The site considered here is crowded with arginines, set among small nonpolar side chains and exposed backbone. An arginine can be met with a carboxylate, with hydrogen bonds from backbone carbonyls, or with a greasy surface laid against its long side chain. The chemical problem is which treatment suits which arginine, since every buried charge gives up some water.

The target is a DUF1904 family protein from a Chloroflexota bacterium, possibly just one domain of it: MIFVDYLGSADRLAQVREVVKREVAASLRVPAQQVAVRRVVTEDGGDEIELWIELSTDEQLYRLGRQLAQRISAGLRPEGSGPNVWVMYRVVPLSHAFLNGDPRGRGTASLE

The starting binder is an antibody Fv: VH: QVQLVQSGAEVKKPGASVKVSCKASGYGATERTIHWVRQAPGQGLEYMGWIKLLEGYTNYAQKFQGRVTMTRDTSISTVYMEVRRLRSDDTAVYYCATEHFGLDVWGQGTLVTVSS VL: DIVMTQSPSSLSASVGDRVTITCRASQNIFDDLHWYQHEPGKAPKLLIYAADKLQGGVTSRFSGSGSGTDFTLTISTLQPEDFATYYCLQSYEQLLTFGGGTKVDIK

Predicted starting complex, target first:
Amino acid sequence: MIFVDYLGSADRLAQVREVVKREVAASLRVPAQQVAVRRVVTEDGGDEIELWIELSTDEQLYRLGRQLAQRISAGLRPEGSGPNVWVMYRVVPLSHAFLNGDPRGRGTASLE
Amino acid sequence: QVQLVQSGAEVKKPGASVKVSCKASGYGATERTIHWVRQAPGQGLEYMGWIKLLEGYTNYAQKFQGRVTMTRDTSISTVYMEVRRLRSDDTAVYYCATEHFGLDVWGQGTLVTVSS
Amino acid sequence: DIVMTQSPSSLSASVGDRVTITCRASQNIFDDLHWYQHEPGKAPKLLIYAADKLQGGVTSRFSGSGSGTDFTLTISTLQPEDFATYYCLQSYEQLLTFGGGTKVDIK
Repeated sequence: MIFVDYLGSADRLAQVREVVKREVAASLRVPAQQVAVRRVVTEDGGDEIELWIELSTDEQLYRLGRQLAQRISAGLRPEGSGPNVWVMYRVVPLSHAFLNGDPRGRGTASLE
Repeated sequence: QVQLVQSGAEVKKPGASVKVSCKASGYGATERTIHWVRQAPGQGLEYMGWIKLLEGYTNYAQKFQGRVTMTRDTSISTVYMEVRRLRSDDTAVYYCATEHFGLDVWGQGTLVTVSS
Repeated sequence: DIVMTQSPSSLSASVGDRVTITCRASQNIFDDLHWYQHEPGKAPKLLIYAADKLQGGVTSRFSGSGSGTDFTLTISTLQPEDFATYYCLQSYEQLLTFGGGTKVDIK
């Protein structure tokens, strides 16, 4: 499961989820159901779109970060119209994330 | 840095199955997506699909849906590509390749000959 | 699927000629376009990645240009070893797509 935090208005959530799931899944080569987009409510309630996307490695960030941000912005701002889109990344190695006590990546699976 | 080594050539009869292996080695190999590409004699390069070595996720090109299965064994850093119900037009050299910027590292290729 | 239309399908040229090969995508693929050289009996060789970036170890006679839907591979001064088939590849979406290829014959 790849987590994406969306900070922005509730009425854009469906659009944001559709675009972000499609573009993240394509770039990272994972099934779309492995991308979870969650809305985070803030007191300010600004009108911009702010996205925090979980990546597994610095290599992914270096290779994909700019292109993925461009794809998402194009999808959310057709013809350059609409709110500003911020895309930020969090790098969380699969071996540093746990599901019910087990490492998510089983990234040392070659060591099992 | 990453290296891909494939299994040897195979000769099969129509209706049989073939399973080609691709062993990945080197730093970062287990985190890579492994793509499969084939070339039949006198034809262009044909994309077949991909498998994630670590997670095991797969995606197959529409032409190969239902006939191709990709699997992996993470303990030996190896992926497998199986084609079932072989036909004579499945005769080709089959390549595995890893993705970084494009398909940058390729296996040596595996000739599969389907003949009666 | 994204369709990659490559042209010409074949060409003949002399050593020293400038050769241009084009590739057109059926939709915007940004710069997710790569160029390969393929010789029979060998694995394909990556020449240009991300539309215009030269792969390490590849001679600077090769260059790429374009973005969006229209892309070009250029061989500035054709050499005898450049006799091969050339392919473009998009990696924008989940499933990748090759162009039909361009066979370059040296006269």

Binder residues carry H: for the heavy chain or L: for the light chain, and target residues have no prefix. Numbering runs sequentially along each chain. All structures and binding outcomes are computed by a model, not measured. Each mutant is built on the running best and compared with it.

## Mutant 1: H:T30I, H:Y57D, L:D32S

H:T30 has no steady contact with the target. H:Y57, in CDR-H2, lies against V30, P31 and Q34 and hydrogen-bonds to Q34. L:D32, in CDR-L1, hydrogen-bonds to Q67 and forms a salt bridge with R71.

The prediction flags this trio as a possible affinity loss, so the starting design stays. H:I30 makes no steady contact either. H:D57 and L:S32 keep their hydrogen bonds, but the ring's packing and the salt bridge are gone. Either loss could matter, and retaining the hydrogen bonds appears not to be enough.

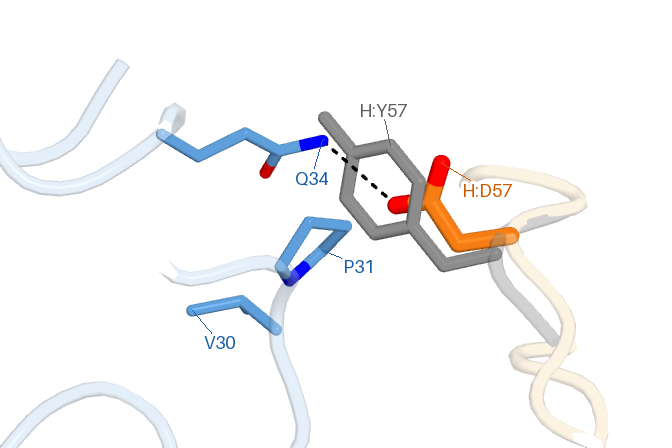
H:Y57D beside V30, P31 and Q34, with the old side chain in gray, the new one in orange and target residues in blue. Here and below, any dashes link polar atoms that lie close in one sampled model; the text follows the consensus of the predictions, so the two can differ.

## Mutant 2: L:S91D

L:S91, in CDR-L3, hydrogen-bonds through its backbone to R29, an arginine in a target loop.

With L:S91D in the sequence, predicted affinity is lower, and the substitution is dropped. The aspartate forms a salt bridge with R29 in place of the backbone bond. R29 already pairs with H:E99, so another carboxylate may cost more in desolvation than it returns.

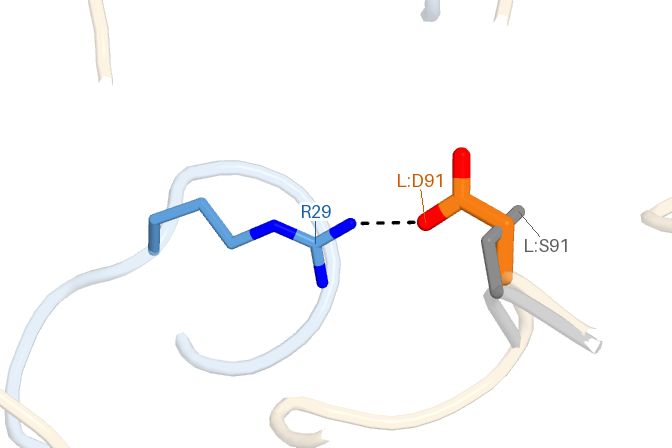
L:S91D next to R29.

## Mutant 3: H:K52E, H:H100W, L:Q94L

H:K52 hydrogen-bonds to the backbone of L28 and rests on R29. H:H100, in CDR-H3, contacts E59 and R63, with a hydrogen bond to E59. L:Q94 bonds to the backbone of A25 and V30 and touches A26.

Against the running best, modelled binding is far worse, and nothing is kept. H:E52 only grazes R29. H:W100 still contacts E59 and R63 and gains a backbone bond to R63, but loses the bond to E59. L:L94 keeps only the A26 contact. Neither glutamate nor leucine can donate a side-chain hydrogen bond to a carbonyl, so losing the grip on the target's backbone is a plausible cause.

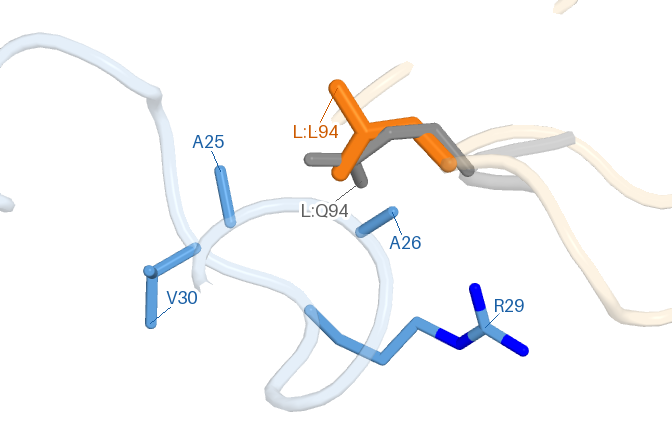
L:Q94L with A25, A26, R29 and V30.

## Mutant 4: H:H35L, H:Y57L, H:F101W

H:H35 just brushes R29, H:Y57 covers V30, P31 and Q34, and H:F101 sits against Y62 and R63 on a target helix.

The computed binding outlook is negative, so the start holds. H:L35 has no steady contact, and H:W101 touches the same residues as the phenylalanine. H:L57 makes only glancing contacts and has no bond to Q34, while H:T33 comes off R29. Tyrosine's broad ring and hydroxyl seem hard to replace, though the blame cannot be pinned on one substitution.

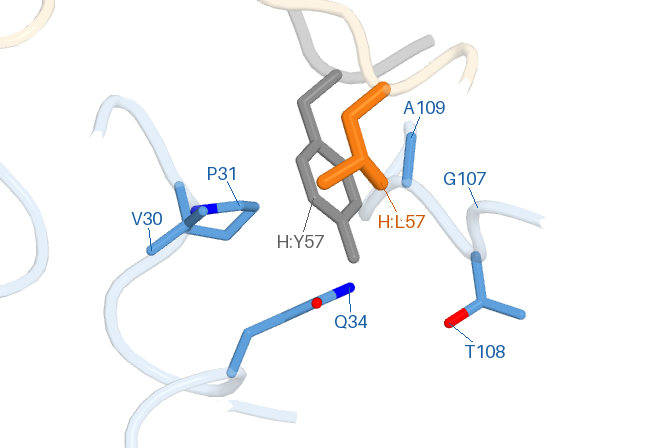
H:Y57L with V30, P31, Q34 and G107 to A109.

## Mutant 5: H:E55I

H:E55, in CDR-H2, makes only marginal contact with the target's L94.

The model flags H:E55I as a possible loss of affinity, and it is set aside. The isoleucine finds no steady partner, although H:Y57 picks up S110. The contacts do not explain the drop.

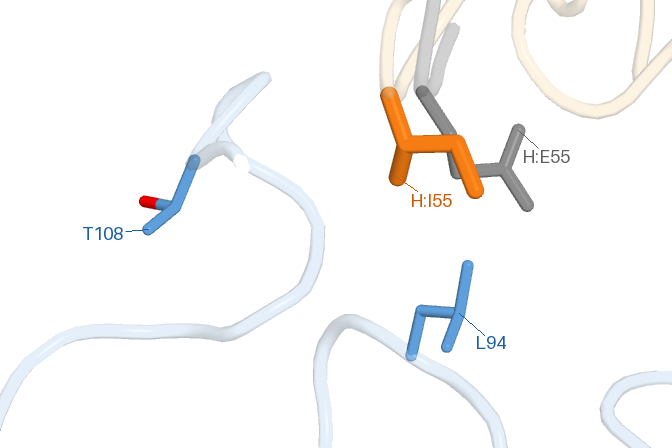
H:E55I near the target's L94 and T108.

## Mutant 6: L:Y92H

L:Y92, in CDR-L3, lies against R71 and hydrogen-bonds to it through the backbone.

Once L:Y92H is in, affinity is predicted to be higher, and this becomes the running best. The histidine keeps both interactions and adds a side-chain hydrogen bond to R71. A neutral imidazole can accept a bond from arginine while still offering a flat face, which may explain the gain.

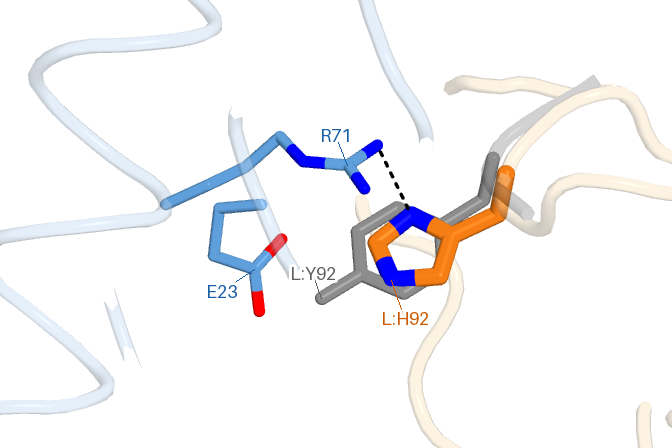
L:Y92H with E23 and R71.

## Mutant 7: H:T33Q

H:T33, in CDR-H1, sits against R29.

This mutant comes out worse than the running best in the prediction and is not kept. Glutamine touches R29 too, so the contacts give no clear reason. A longer, more flexible polar side chain may pay for being confined without earning a hydrogen bond.

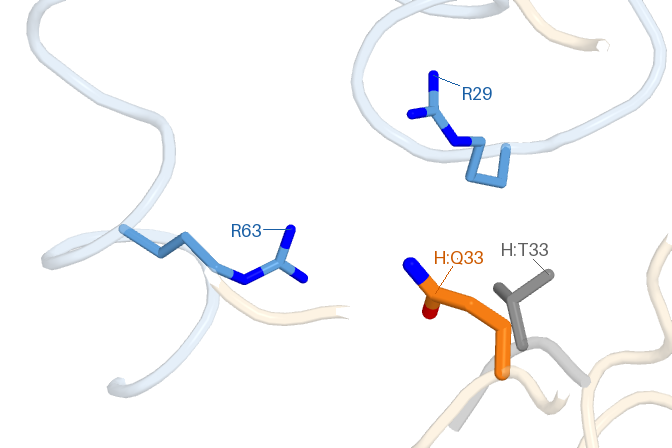
H:T33Q with R29 and R63.

## Mutant 8: H:G28T, H:T33P, L:D32L

H:G28 has no steady target contact, H:T33 touches R29, and L:D32 is salt-bridged to R71.

The predicted outlook for binding is positive, and all three substitutions go forward. H:T28 stays off the target, H:P33 rests on R29, and L:L32 packs against R71 instead of pairing with its charge. The pose shifts: H:R32 reaches R63 and H:K52 adds a bond to the backbone of R29, while contacts with G105, L94 and E59 thin out. Proline may stiffen CDR-H1, and leucine may suit the aliphatic stretch of R71, but neither is tested alone. The salt bridge is evidently dispensable in this combination.

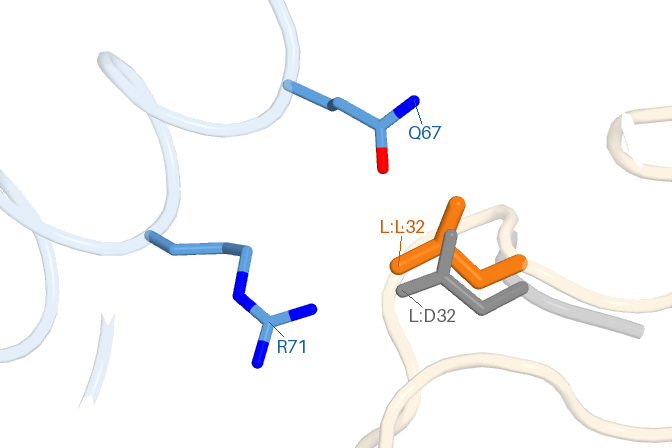
L:D32L with Q67 and R71.

## Mutant 9: H:E31S, H:L54M, L:E93F, L:L96Y

In the current pose H:E31 contacts S56 and Q60, and H:L54 skims T108 and S110. L:E93 makes a backbone hydrogen bond to R29, which L:L96 only grazes.

The prediction flags a large affinity loss, and the set is discarded. H:S31 and H:M54 have no steady contacts, and L:F93 merely brushes R71. L:Y96 hydrogen-bonds to R29, but the pose moves and the backbone bonds from light-chain positions 91 and 93 to R29 both vanish. A new salt bridge from H:E99 to R63 does not rescue it. The added aromatic bulk may disturb the way CDR-L3 cradles R29.

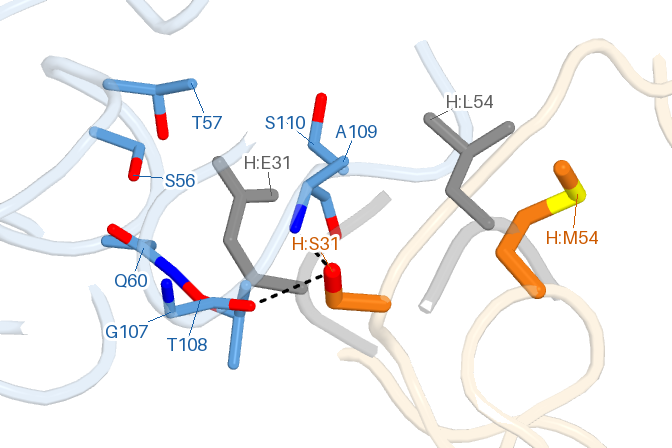
H:E31S and H:L54M with S56, T57, Q60 and G107 to S110.

## Mutant 10: H:K52R

H:K52 now bonds to the backbone of both L28 and R29 and lies against R29.

With H:K52R in place, expected affinity is about the same, so the running best is unchanged. The arginine keeps the L28 bond and packs on V30 instead of R29, and H:W50 also reaches V30. Either long cationic donor seems able to serve the L28 backbone.

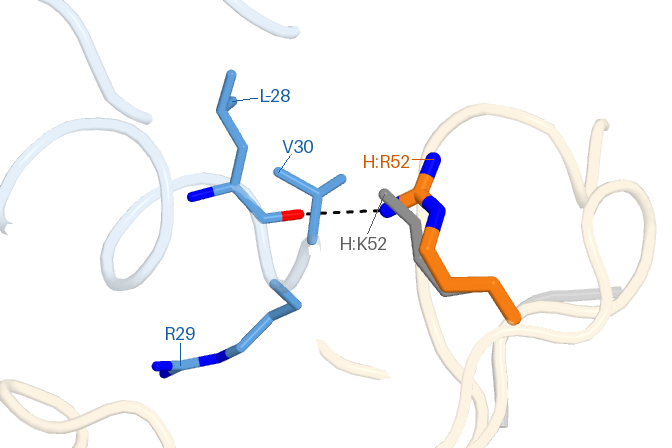
H:K52R with L28, R29 and V30.

## Mutant 11: L:H92Y

L:H92 rests on R71 with a backbone hydrogen bond to it. Its side-chain bond is no longer seen in this pose.

Modelled binding is roughly equivalent to that of the running best, which keeps its histidine. Tyrosine makes the same contacts. Histidine's earlier advantage may have depended on the side-chain bond, and so on the surroundings before mutant 8.

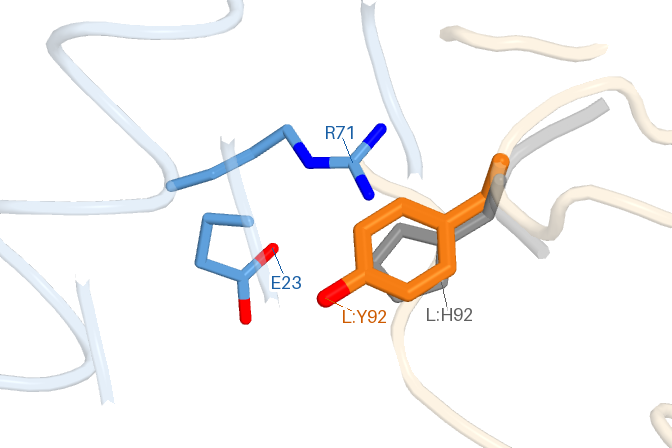
L:H92Y with E23 and R71.

## Mutant 12: H:K52R, H:L54R, H:H100G, L:H92Y

H:K52 holds the backbone of L28 and R29, and H:L54 skims T108 and S110. H:H100 hydrogen-bonds to E59 and contacts R63, including through a backbone bond. L:H92 lies on R71.

The computed outlook is favorable, and all four substitutions enter the running best. H:R52 bonds to L28 and touches V30, H:R54 packs against the target's L94, and L:Y92 adds a hydrogen bond to E23. H:G100 hardly touches R63. The substitutions at 52 and 92 are each about neutral alone, which points to positions 54 and 100 or to the combination. Arginine's reach may help at 54, and glycine may make room near E59, which H:R32 pairs with in this design.

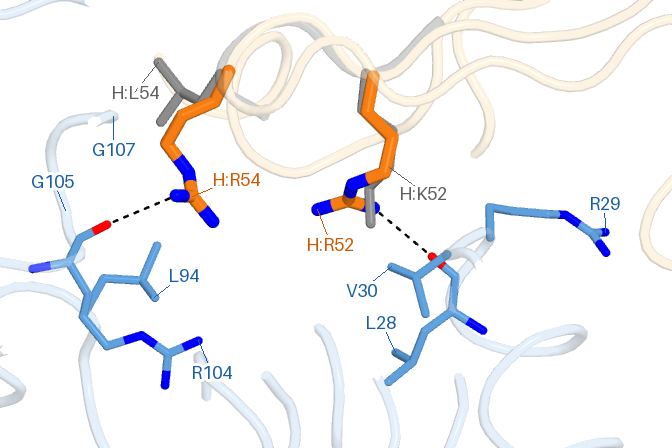
H:K52R and H:L54R with L28, R29, V30, L94, R104, G105 and G107.

## Mutant 13: H:R54L, H:G100H, L:L32E, L:L96F

H:R54 contacts the target's L94, and L:L32 lies against Q67 and R71. H:G100 and L:L96 only graze R63 and R29, respectively.

The model flags a steep fall in affinity, so none of these is kept. H:L54 leaves L94, H:H100 regains its bond to E59, L:E32 forms a salt bridge with R71, and L:F96 presses on R29. Meanwhile the salt bridges from H:R32 to E59 and from L:D31 to R66 disappear, as does the backbone bond from L:E93 to R29. The new contacts seem to come at the expense of more useful ones. As in mutant 9, an aromatic at light-chain position 96 accompanies a loosened backbone hold on R29.

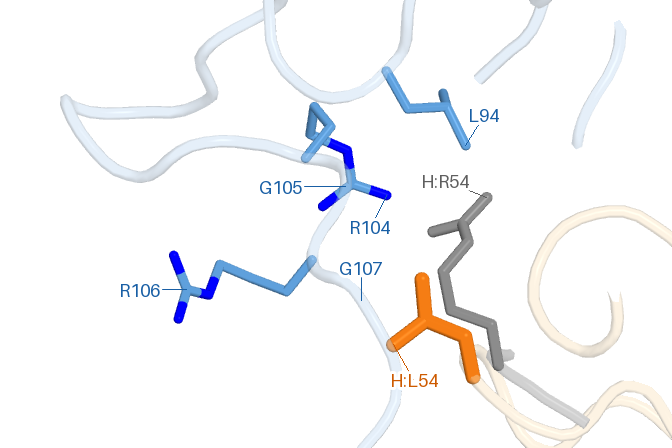
H:R54L with the target's L94 and R104 to G107.

## Mutant 14: H:G100M, L:F30V, L:Y92S

H:G100 is barely in contact with R63. L:F30 covers R71 and A74, while L:Y92 packs on R71 and hydrogen-bonds to it and to E23.

With these three in the sequence, predicted affinity is lower, and the running best stands. The pose shifts. H:M100 gains Y62 and R63, but L:V30 scarcely reaches R71 and L:S92 keeps only the backbone bond. Stripping the aromatic cover from R71 probably costs more than methionine adds.

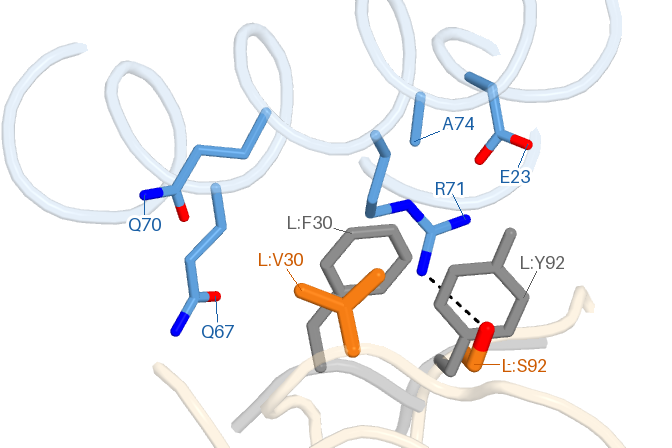
L:Y92S and L:F30V with E23, Q67, Q70, R71 and A74.

## Mutant 15: H:F101L, L:D31S, L:L32F

H:F101 sits against Y62 and R63. L:D31 forms a salt bridge with R66 and a hydrogen bond with Q67, and L:L32 contacts Q67 and R71.

Computed binding is worse than for the running best, so these are dropped. H:L101 keeps R63 but loses Y62, and L:S31 has no steady contact. L:F32 touches what leucine did, yet L:F30 comes off R71, perhaps through crowding. Any of these losses could account for the result.

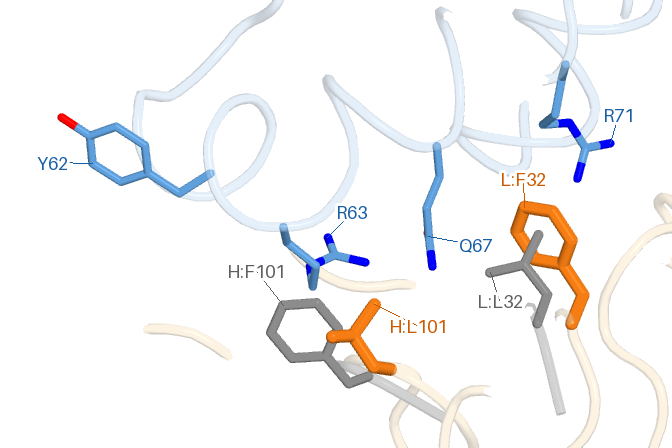
L:L32F and H:F101L with Y62, R63, Q67 and R71.

## Mutant 16: H:R52A, L:L32H, L:Y92F

H:R52 bonds to the L28 backbone and touches V30. L:L32 lies on Q67 and R71, and L:Y92 engages both R71 and E23.

The predicted outlook is strongly negative, and the running best is retained. The model cannot place this mutant with confidence, so there are no new contacts to interpret. On chemistry alone, alanine removes the donor for L28, phenylalanine lacks the hydroxyl for E23, and histidine makes the surface facing R71 more polar.

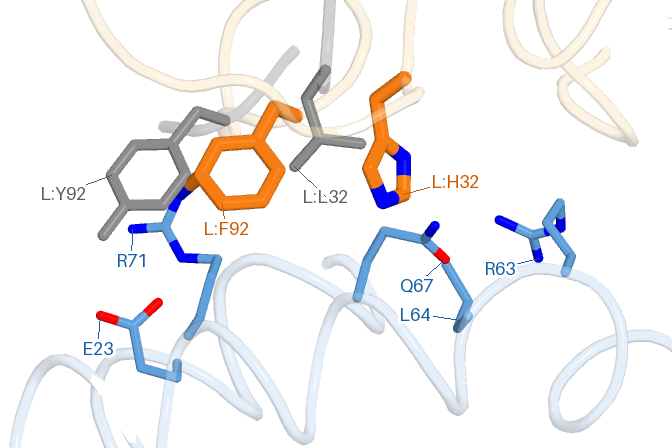
L:Y92F and L:L32H with E23, R63, L64, Q67 and R71.

## The best design and what the target wants

Mutant 12 is the best overall, with a confidently modelled interface and far better predicted binding than the start. It carries H:G28T, H:T33P, H:K52R, H:L54R, H:H100G and L:D32L, with light-chain position 92 back at tyrosine.

Its sequence is: VH: QVQLVQSGAEVKKPGASVKVSCKASGYTATERPIHWVRQAPGQGLEYMGWIRLREGYTNYAQKFQGRVTMTRDTSISTVYMEVRRLRSDDTAVYYCATEGFGLDVWGQGTLVTVSS VL: DIVMTQSPSSLSASVGDRVTITCRASQNIFDLLHWYQHEPGKAPKLLIYAADKLQGGVTSRFSGSGSGTDFTLTISTLQPEDFATYYCLQSYEQLLTFGGGTKVDIK

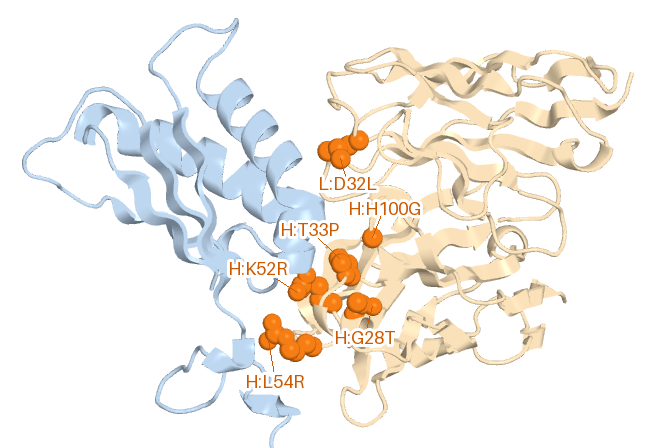
The final complex, with the target in pale blue, the binder in pale orange and side chains that differ from the start as orange spheres.

The predictions favor a snug enclosure for R29: one carboxylate from H:E99, backbone hydrogen bonds from L:S91 and L:E93, and packing from H:P33 and H:W50. Around it they favor side chains that can bond to the target's backbone, namely lysine or arginine at H:52 and glutamine at L:94, with H:Y57 spanning V30, P31 and Q34.

Along the helices, they favor covering R71 with L:F30, L:L32 and a tyrosine or histidine at L:92, and laying H:F101 against Y62 and R63. Salt bridges sit at L:D31 with R66 and at H:R32 with E59. Arginine at H:54 and glycine at H:100 are favored together. Most of these preferences come from combined substitutions, so they are less certain position by position.

The predictions argue against a second acid beside R29, glutamine at H:33 and isoleucine at H:55. More tentatively, they disfavor aromatic bulk at L:96, removing the backbone-binding donors, and shrinking the interface aromatics. On this arginine-rich surface, a new salt bridge is no assurance of better predicted binding, so check what it displaces.